# A nanobody against a cyclophilin-like fold protein

The target, a cyclophilin-like fold protein from uncultured Cohaesibacter sp.: MANETRITLTVRDAVINAVLDDSSTSGDLLSRLPLTLDLQGYEFDFCGVMPVALAYDESEATVGWKDGDIAFGPGANWFTILYGGQEQSGSSGPLVKFGRITDPLSRLDQLPRSISVTINRAD

The starting nanobody, numbered sequentially along its chain: QVQLQESGGGLVQPGGSLRLSCAASGSITSGPFYGWYRQAPGKQREPVAISPSGGSPQYAEPVKGRFTISRDNAQNKVYLQMNSLKPEDTAVYYCWLFNSLLHQSSWGQGTQVTVSS

The predicted pose of the binder on its target:
Amino acid sequence: MANETRITLTVRDAVINAVLDDSSTSGDLLSRLPLTLDLQGYEFDFCGVMPVALAYDESEATVGWKDGDIAFGPGANWFTILYGGQEQSGSSGPLVKFGRITDPLSRLDQLPRSISVTINRAD
Amino acid sequence: QVQLQESGGGLVQPGGSLRLSCAASGSITSGPFYGWYRQAPGKQREPVAISPSGGSPQYAEPVKGRFTISRDNAQNKVYLQMNSLKPEDTAVYYCWLFNSLLHQSSWGQGTQVTVSS
Repeated sequence: MANETRITLTVRDAVINAVLDDSSTSGDLLSRLPLTLDLQGYEFDFCGVMPVALAYDESEATVGWKDGDIAFGPGANWFTILYGGQEQSGSSGPLVKFGRITDPLSRLDQLPRSISVTINRAD
Repeated sequence: QVQLQESGGGLVQPGGSLRLSCAASGSITSGPFYGWYRQAPGKQREPVAISPSGGSPQYAEPVKGRFTISRDNAQNKVYLQMNSLKPEDTAVYYCWLFNSLLHQSSWGQGTQVTVSS
């Protein structure tokens, strides 16, 4: 909590606030910013494949998520912004949860199903 | 669960073409991502081409304009047309299916593509 880094997720003219923790995964993502990803919206998330793998500690790749999580799925370079479904997440593949959305999650529900998101430091 | 079987790999000369095929079977949910990844010796597996359930296909920069991913949702098949092949395309190519609801990957066993004179 004390070492969180503020980031923005920009989709067209919408700016969505988030934070990353101080994990090695967060540090790796931060070193690559600004980063633009094409994401697809599904029932519980916006997700897509990153061009490169993020570093991670294997002990942090765990089943499940909380609504609002920003996560990385090892093996497939999977990037996801999870805005729902935490009560059903107990059968997920492993995800490294390394950040969270700090704005109301309803803002994500209002986005188109296909988005281009630019991730950058907030300051 | 899901089983994936690749075919169509082989040895080809630079400038040649290959078409990879992947048949998916088992419990396939609606709306999957399909993709092709590759792994060259001593390197990490990397995405090559991704077909989301919606939206346009996505390609890694080194293959843009040369590779084309396509899918047949009715038969649960995905294809990779590889044109203008280069020696740096040499790798084991893996078919990937992603269950977006459960956030679970399924991988094929891989098919070797070798581009060499």

All structures here are computer models, and all effects on binding are predicted from them rather than measured.

## The surface around target Tyr42 and Trp78

In the binder's CDR3, Phe98 rests on target Trp78 and Ser100 on target Tyr42. What do the swaps F98L and S100A do?

The modelled interaction gets stronger, and this variant becomes the baseline for further swaps. Both new residues keep the same partners, while binder His103 stops packing against target Asp45. The contacts do not explain the gain, and neither swap can take sole credit.

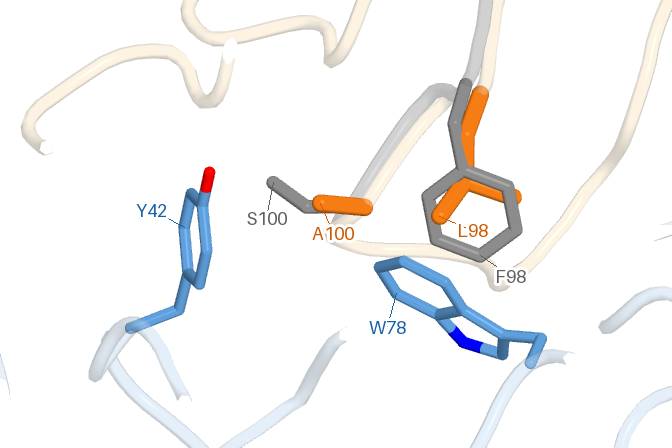
F98L and S100A beside target Tyr42 and Trp78, with old side chains gray, new ones orange and target residues blue. Each close-up shows one of several predicted models, with close polar atoms joined by dashes; the text goes by what most predictions agree on, which may be fewer bonds.

Binder Pro52, in CDR2, has no consistent contact with the target in this baseline. How does P52Y fare?

It strengthens the modelled interaction and is kept. Tyr52 lies against target Gln40 and Gly48 and hydrogen bonds to the backbone of target Val49, as binder Gln58 now does too. Tyrosine probably spans a gap that proline cannot, offering a ring for packing and a hydroxyl for bonding.

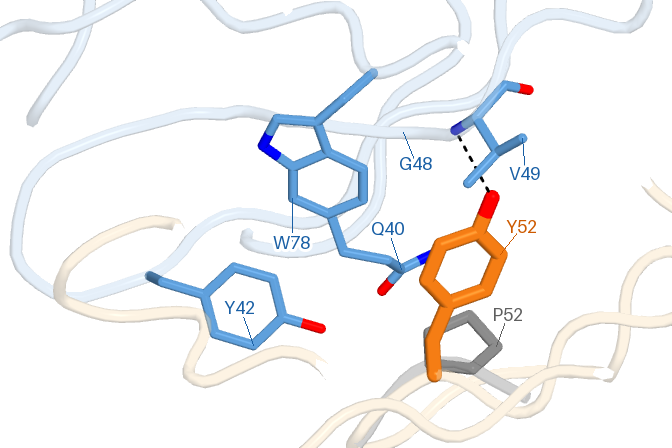
P52Y with target Gln40, Tyr42, Gly48, Val49 and Trp78.

Binder Phe33, in CDR1, touches target Tyr42 and Cys47, while Leu102 in CDR3 shares a backbone hydrogen bond with target Gly93. What follows from F33Y and L102T?

The modelled interaction gets much weaker, so the baseline stands. Thr102 keeps the backbone bond. Tyr33 bonds to the backbone of target Cys47, but binder Tyr52 and Gln58 both lose their bonds to target Val49. The added hydroxyl may win one bond by disturbing two, though L102T could also contribute.

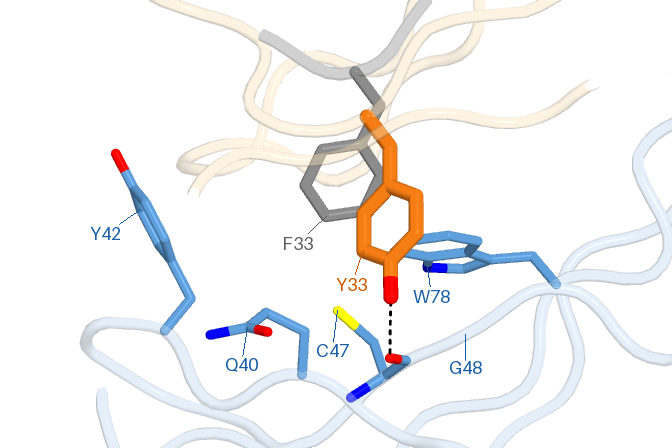
F33Y among target Gln40, Tyr42, Cys47, Gly48 and Trp78.

With binder Phe33 still on target Tyr42 and Cys47, and binder Ala100 only grazing target Asp45, what happens with F33V and A100K?

This pair makes the modelled interaction stronger and joins the baseline. Val33 hardly reaches the target, but Lys100 lies along target Tyr42, Cys47 and Trp78 and forms a salt bridge with Asp45. Removing the ring may make room for lysine's long chain, although the two effects cannot be separated.

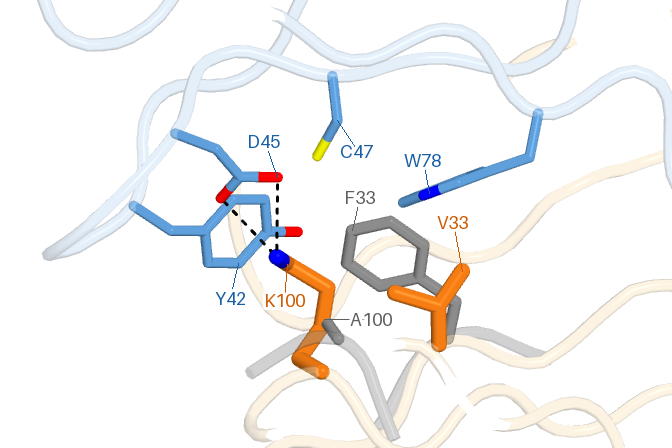
F33V and A100K near target Tyr42, Asp45, Cys47 and Trp78.

## The pocket at target Trp65 and the edges of the site

His103, in the binder's CDR3, nestles among target Trp65, Trp78, Thr80, Leu82 and Leu95 and hydrogen bonds to Trp78. What is the effect of H103F?

The modelled interaction weakens, and histidine stays. Phe103 contacts target Phe44, Asp45, Trp65, Trp78 and Leu82, but its ring cannot supply the hydrogen bond. This largely hydrophobic pocket seems to need a polar group as well.

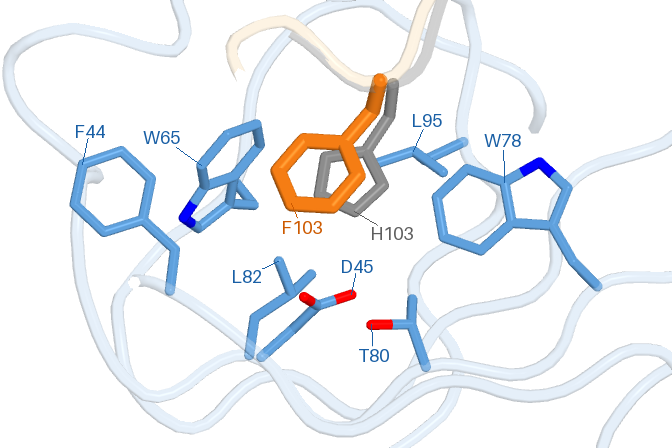
H103F amid target Phe44, Asp45, Trp65, Trp78, Thr80, Leu82 and Leu95.

Binder Gly55 in CDR2 just brushes target Gln40, and Ser105 in CDR3 just brushes target Ala76. What comes of G55Y with S105F?

The result is a much weaker modelled interaction, and both are dropped. Tyr55 gains extensive contact, including bonds to the backbones of target Gly41 and Arg113, and Phe105 meets target Ala76 and Trp78. However, binder Gln58 and His103 lose their bonds to target Val49 and Trp78, respectively. Bulk at the edges may unseat the centre.

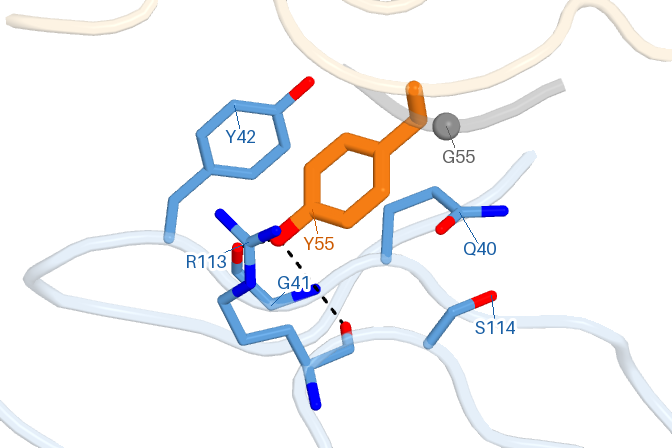
G55Y with target Gln40, Gly41, Tyr42, Arg113 and Ser114.

Binder Gly55 is again near target Gln40, and binder Leu102 touches target Ser91 besides bonding to Gly93. How about G55S and L102V?

The modelled interaction is about the same, leaving the baseline in place. Ser55 hydrogen bonds to target Gln40 and Val102 adds contact with target Ser92, while binder Gln104 loses its bond to target Ser91. The Gly93 bond survives, plausibly because it uses only backbone atoms.

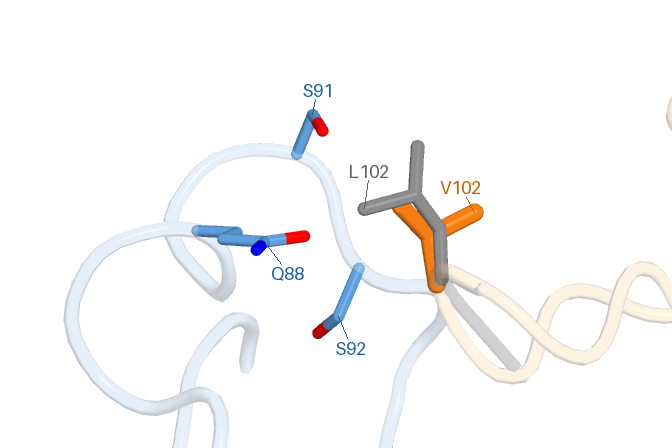
L102V beside target Gln88, Ser91 and Ser92.

Binder Leu102 sits against target Ser91, next to binder His103 with its bond to target Trp78. What if L102W and H103F come together?

The modelled interaction gets weaker, and neither is kept. Trp102 finds no partner that leucine lacked, and Phe103 again forfeits the Trp78 bond. Since H103F alone was also unfavorable, it is the likelier cause.

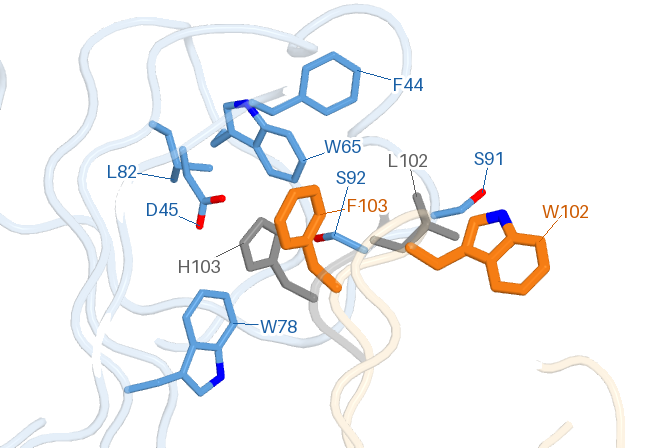
L102W and H103F with target residues including Asp45, Trp65, Trp78 and Ser91.

Binder Ser105 makes only glancing contact with target Ala76. What does S105R do on its own?

It greatly weakens the modelled interaction and is discarded. Arg105 presses on target Ala76 and forms a backbone bond with Gly75, but the nanobody shifts. In its framework, Tyr37 loses target Ala76 and Pro47 loses target Val49. There appears to be too little room for a large side chain in the original orientation.

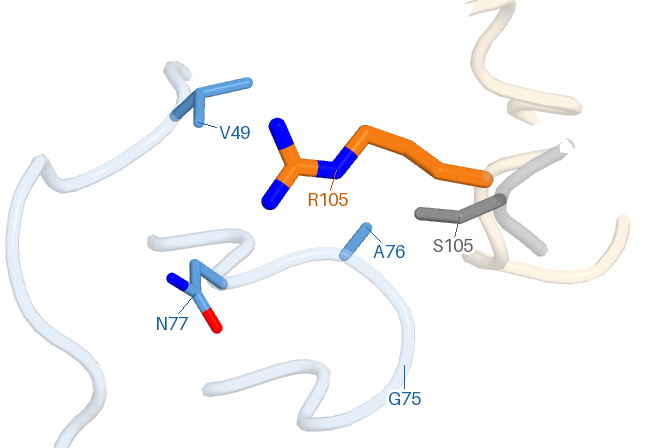
S105R near target Val49, Gly75, Ala76 and Asn77, with the old binder overlaid on the new pose.

## The strands bearing target Asp45, Val49 and Trp78

Binder Leu98 touches target Trp78, while binder Lys100 lies along target Tyr42, Cys47 and Trp78 and pairs with Asp45. Where do L98F and K100R lead?

The modelled interaction hardly changes, and the baseline is retained. Phe98 still meets target Trp78, whereas Arg100 keeps only target Tyr42. The salt bridge may therefore be dispensable, unless other changes offset its loss.

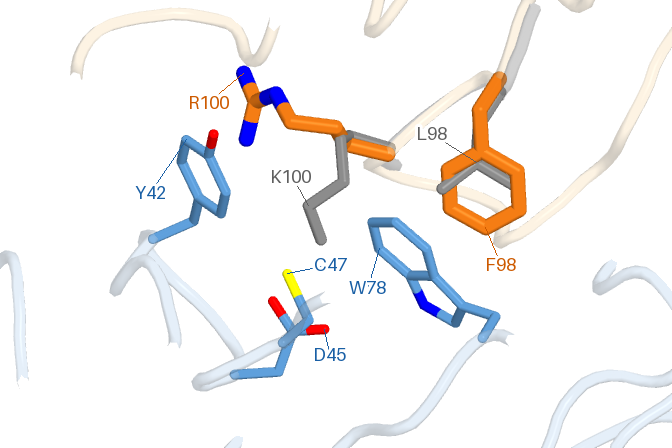
L98F and K100R with target Tyr42, Asp45, Cys47 and Trp78.

Binder Tyr52 contacts target Gln40, Gly48 and Trp78 and bonds to the backbone of Val49. What happens with Y52S?

The modelled interaction becomes far weaker, so tyrosine remains. Ser52 scarcely reaches target Gln40 and Tyr42, and binder Ser53, Gln58 and His103 lose hydrogen bonds too. A hydroxyl seems of little use without the ring that carries it across the gap.

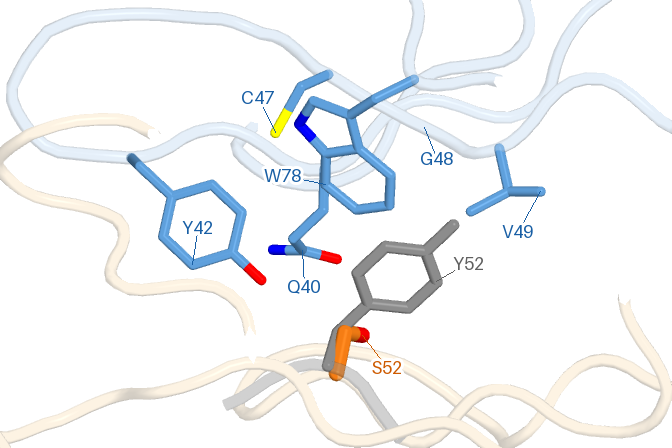
Y52S facing target Gln40, Tyr42, Cys47, Gly48, Val49 and Trp78.

Binder Gly55 skims target Gln40, and binder Lys100 reaches past target Tyr42 to Asp45. How do G55L and K100W compare?

They leave the modelled interaction much weaker and are set aside. Leu55 rests on target Gln40. Trp100 contacts target Tyr42 and Glu43 but gives up Asp45, Cys47 and Trp78, and binder Ser53 loses its bond to target Tyr42. The rigid indole may not fit lysine's space, or leucine may disturb CDR2.

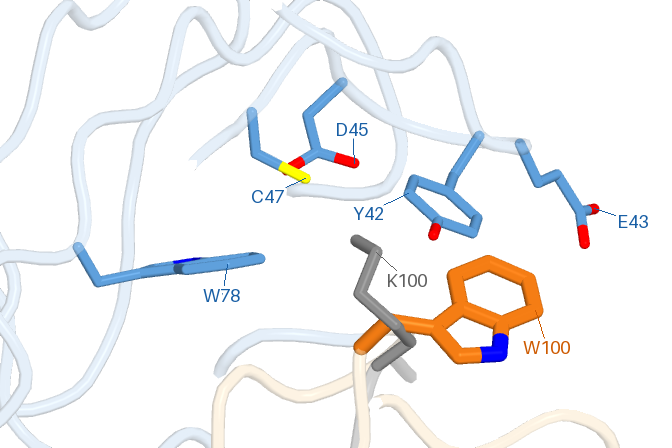
K100W beside target Tyr42, Glu43, Asp45, Cys47 and Trp78.

Ile50 in the binder's CDR2 leans on target Val49, and binder Leu98 on target Trp78. What results from I50L and L98A?

The modelled interaction weakens sharply, and the baseline holds. Leu50 still touches target Val49, but binder Tyr52 and Trp96 lose their hold on it, and Ala98 is almost out of reach of target Trp78. Altered branching at 50, a cavity at 98, or both could loosen this hydrophobic patch.

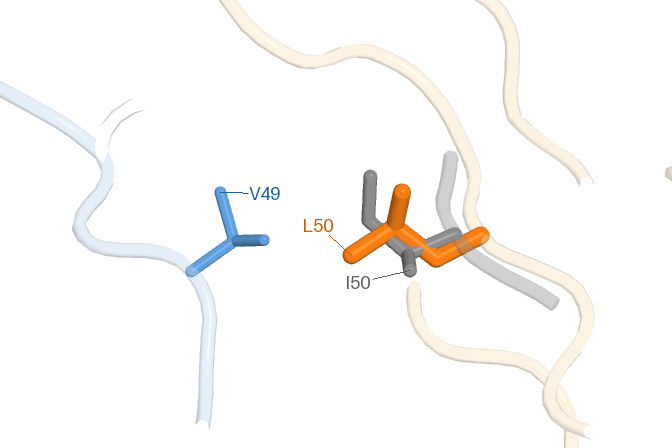
I50L next to target Val49.

Starting again from binder Gly55 near target Gln40 and binder Leu98 on target Trp78, what do G55A and L98R bring?

A weaker modelled interaction follows, so neither is adopted. Ala55 contacts target Gln40 and Arg98 stays on target Trp78, but binder Lys100 loses its salt bridge and its packing against target Cys47 and Trp78. A second long, positive side chain may crowd or repel the lysine.

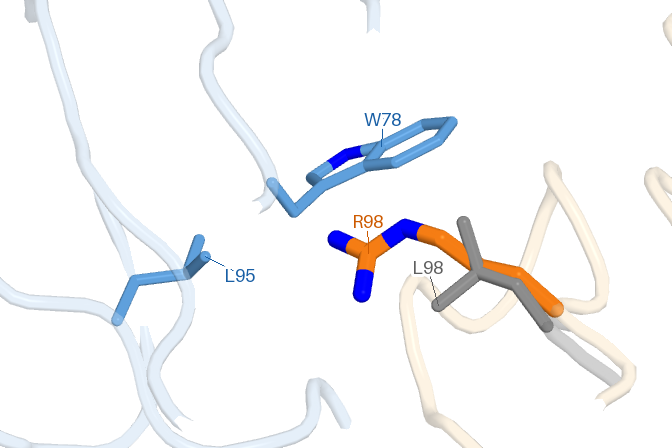
L98R with target Trp78 and Leu95.

## Polar and aromatic contacts across the CDRs

Binder Gly55 lies at the fringe of target Gln40, and binder His103 bonds to target Trp78 within the pocket. What is the outcome of G55N with H103Q?

The modelled interaction stays roughly level, and the baseline is unchanged. Asn55 makes little contact. Gln103 hydrogen bonds to target Asp45 and Trp78 while touching Trp65, Leu82 and Leu95. Its amide apparently fills the polar role that phenylalanine could not.

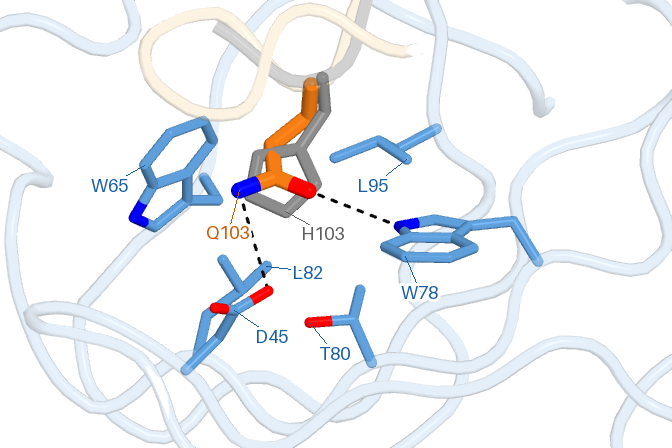
H103Q among target Asp45, Trp65, Trp78, Thr80, Leu82 and Leu95.

Binder Val33 grazes target Tyr42 and Trp78, and Gly54 in CDR2 grazes target Gln40 and Tyr42. What do V33L and G54N change?

They make little difference to the modelled interaction and are not carried forward. Both new residues touch target Tyr42, and Asn54 bonds to it and to the backbone of target Gly41. Losses may cancel these gains: binder Ser53 gives up its bond, and binder Tyr52 and Lys100 leave target Trp78.

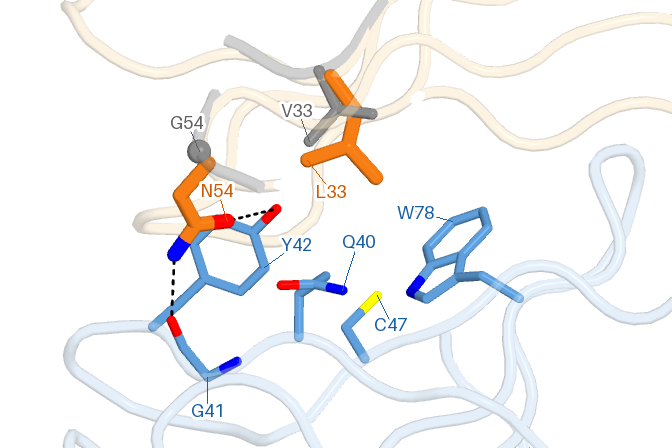
V33L and G54N near target Gln40, Gly41, Tyr42, Cys47 and Trp78.

Binder Lys100 combines packing with its salt bridge to target Asp45, and binder Gln104 bonds to the backbone of target Ser91. How does the variant with K100I and Q104N fare?

Its modelled interaction about matches that of the baseline, which stays. Ile100 lies against target Tyr42 and Trp78, and Asn104 bonds to the backbones of target Ser91 and Gly93. Hydrocarbon packing may provide much of lysine's value, or the extra bond may compensate for the missing charge.

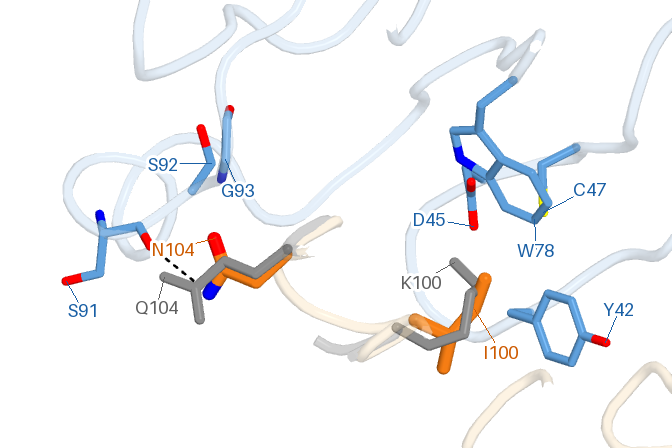
K100I and Q104N with target residues including Tyr42, Asp45, Trp78, Ser91 and Gly93.

Binder Tyr52 spans target Gln40, Gly48, Val49 and Trp78, while Trp96 in CDR3 covers target Val49, Ala76 and Trp78. What follows from Y52R and W96I?

The modelled interaction gets much weaker, and both swaps are rejected. Arg52 retains only target Gln40, Ile96 scarcely meets target Ala76, and binder Ser53 and His103 lose hydrogen bonds. The broad aromatic rings probably cover this surface better, though each swap's share of the loss is unknown.

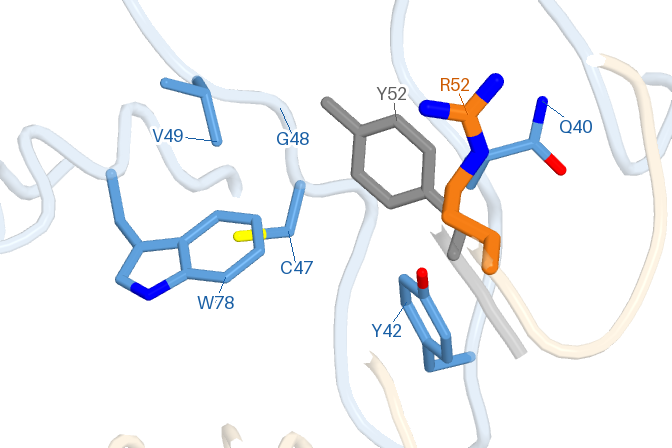
Y52R facing target Gln40, Tyr42, Cys47, Gly48, Val49 and Trp78.

## The whole interface

The best design carries F33V, P52Y, F98L and S100K, the last by way of alanine. Its modelled interaction is much stronger than the starting nanobody's, and its interface is predicted with confidence.

Its sequence: QVQLQESGGGLVQPGGSLRLSCAASGSITSGPVYGWYRQAPGKQREPVAISYSGGSPQYAEPVKGRFTISRDNAQNKVYLQMNSLKPEDTAVYYCWLLNKLLHQSSWGQGTQVTVSS

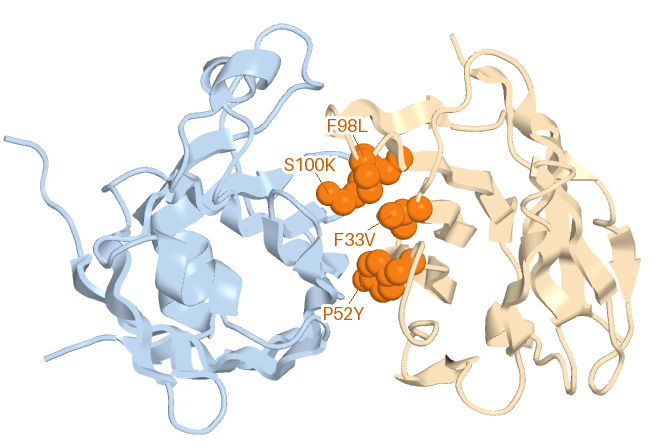
The final complex, with the target pale blue, the binder pale orange and side chains that differ from the start as orange spheres.

The predictions favor a binder that covers target Val49 and Trp78 and hydrogen bonds to the nearby backbone. Binder Tyr52 has the clearest support, since it does both and single swaps isolate its effect. Binder Ile50, Trp96 and leucine or phenylalanine at 98 complete the patch, with Gln58 and framework Tyr37, Pro47 and Trp107 alongside.

At binder position 103, the models favor a side chain that both packs and hydrogen bonds, such as histidine or glutamine. At 100 they favor lysine, paired with an aliphatic residue at 33, although variants with arginine or isoleucine do about as well. Binder positions 102 and 104 bond to the backbone of the target's Ser91–Gly93 loop and tolerate valine and asparagine, respectively.

The predictions argue against losing the ring at binder position 52, phenylalanine at 103 and bulk at 105. With less certainty, because these swaps come in pairs, they also disfavor tyrosine at 33, large hydrophobic residues at 55, a smaller residue at 96, alanine or arginine at 98 and tryptophan at 100. Overall, they favor preserving the central packing and hydrogen bonds over adding contacts at the edges.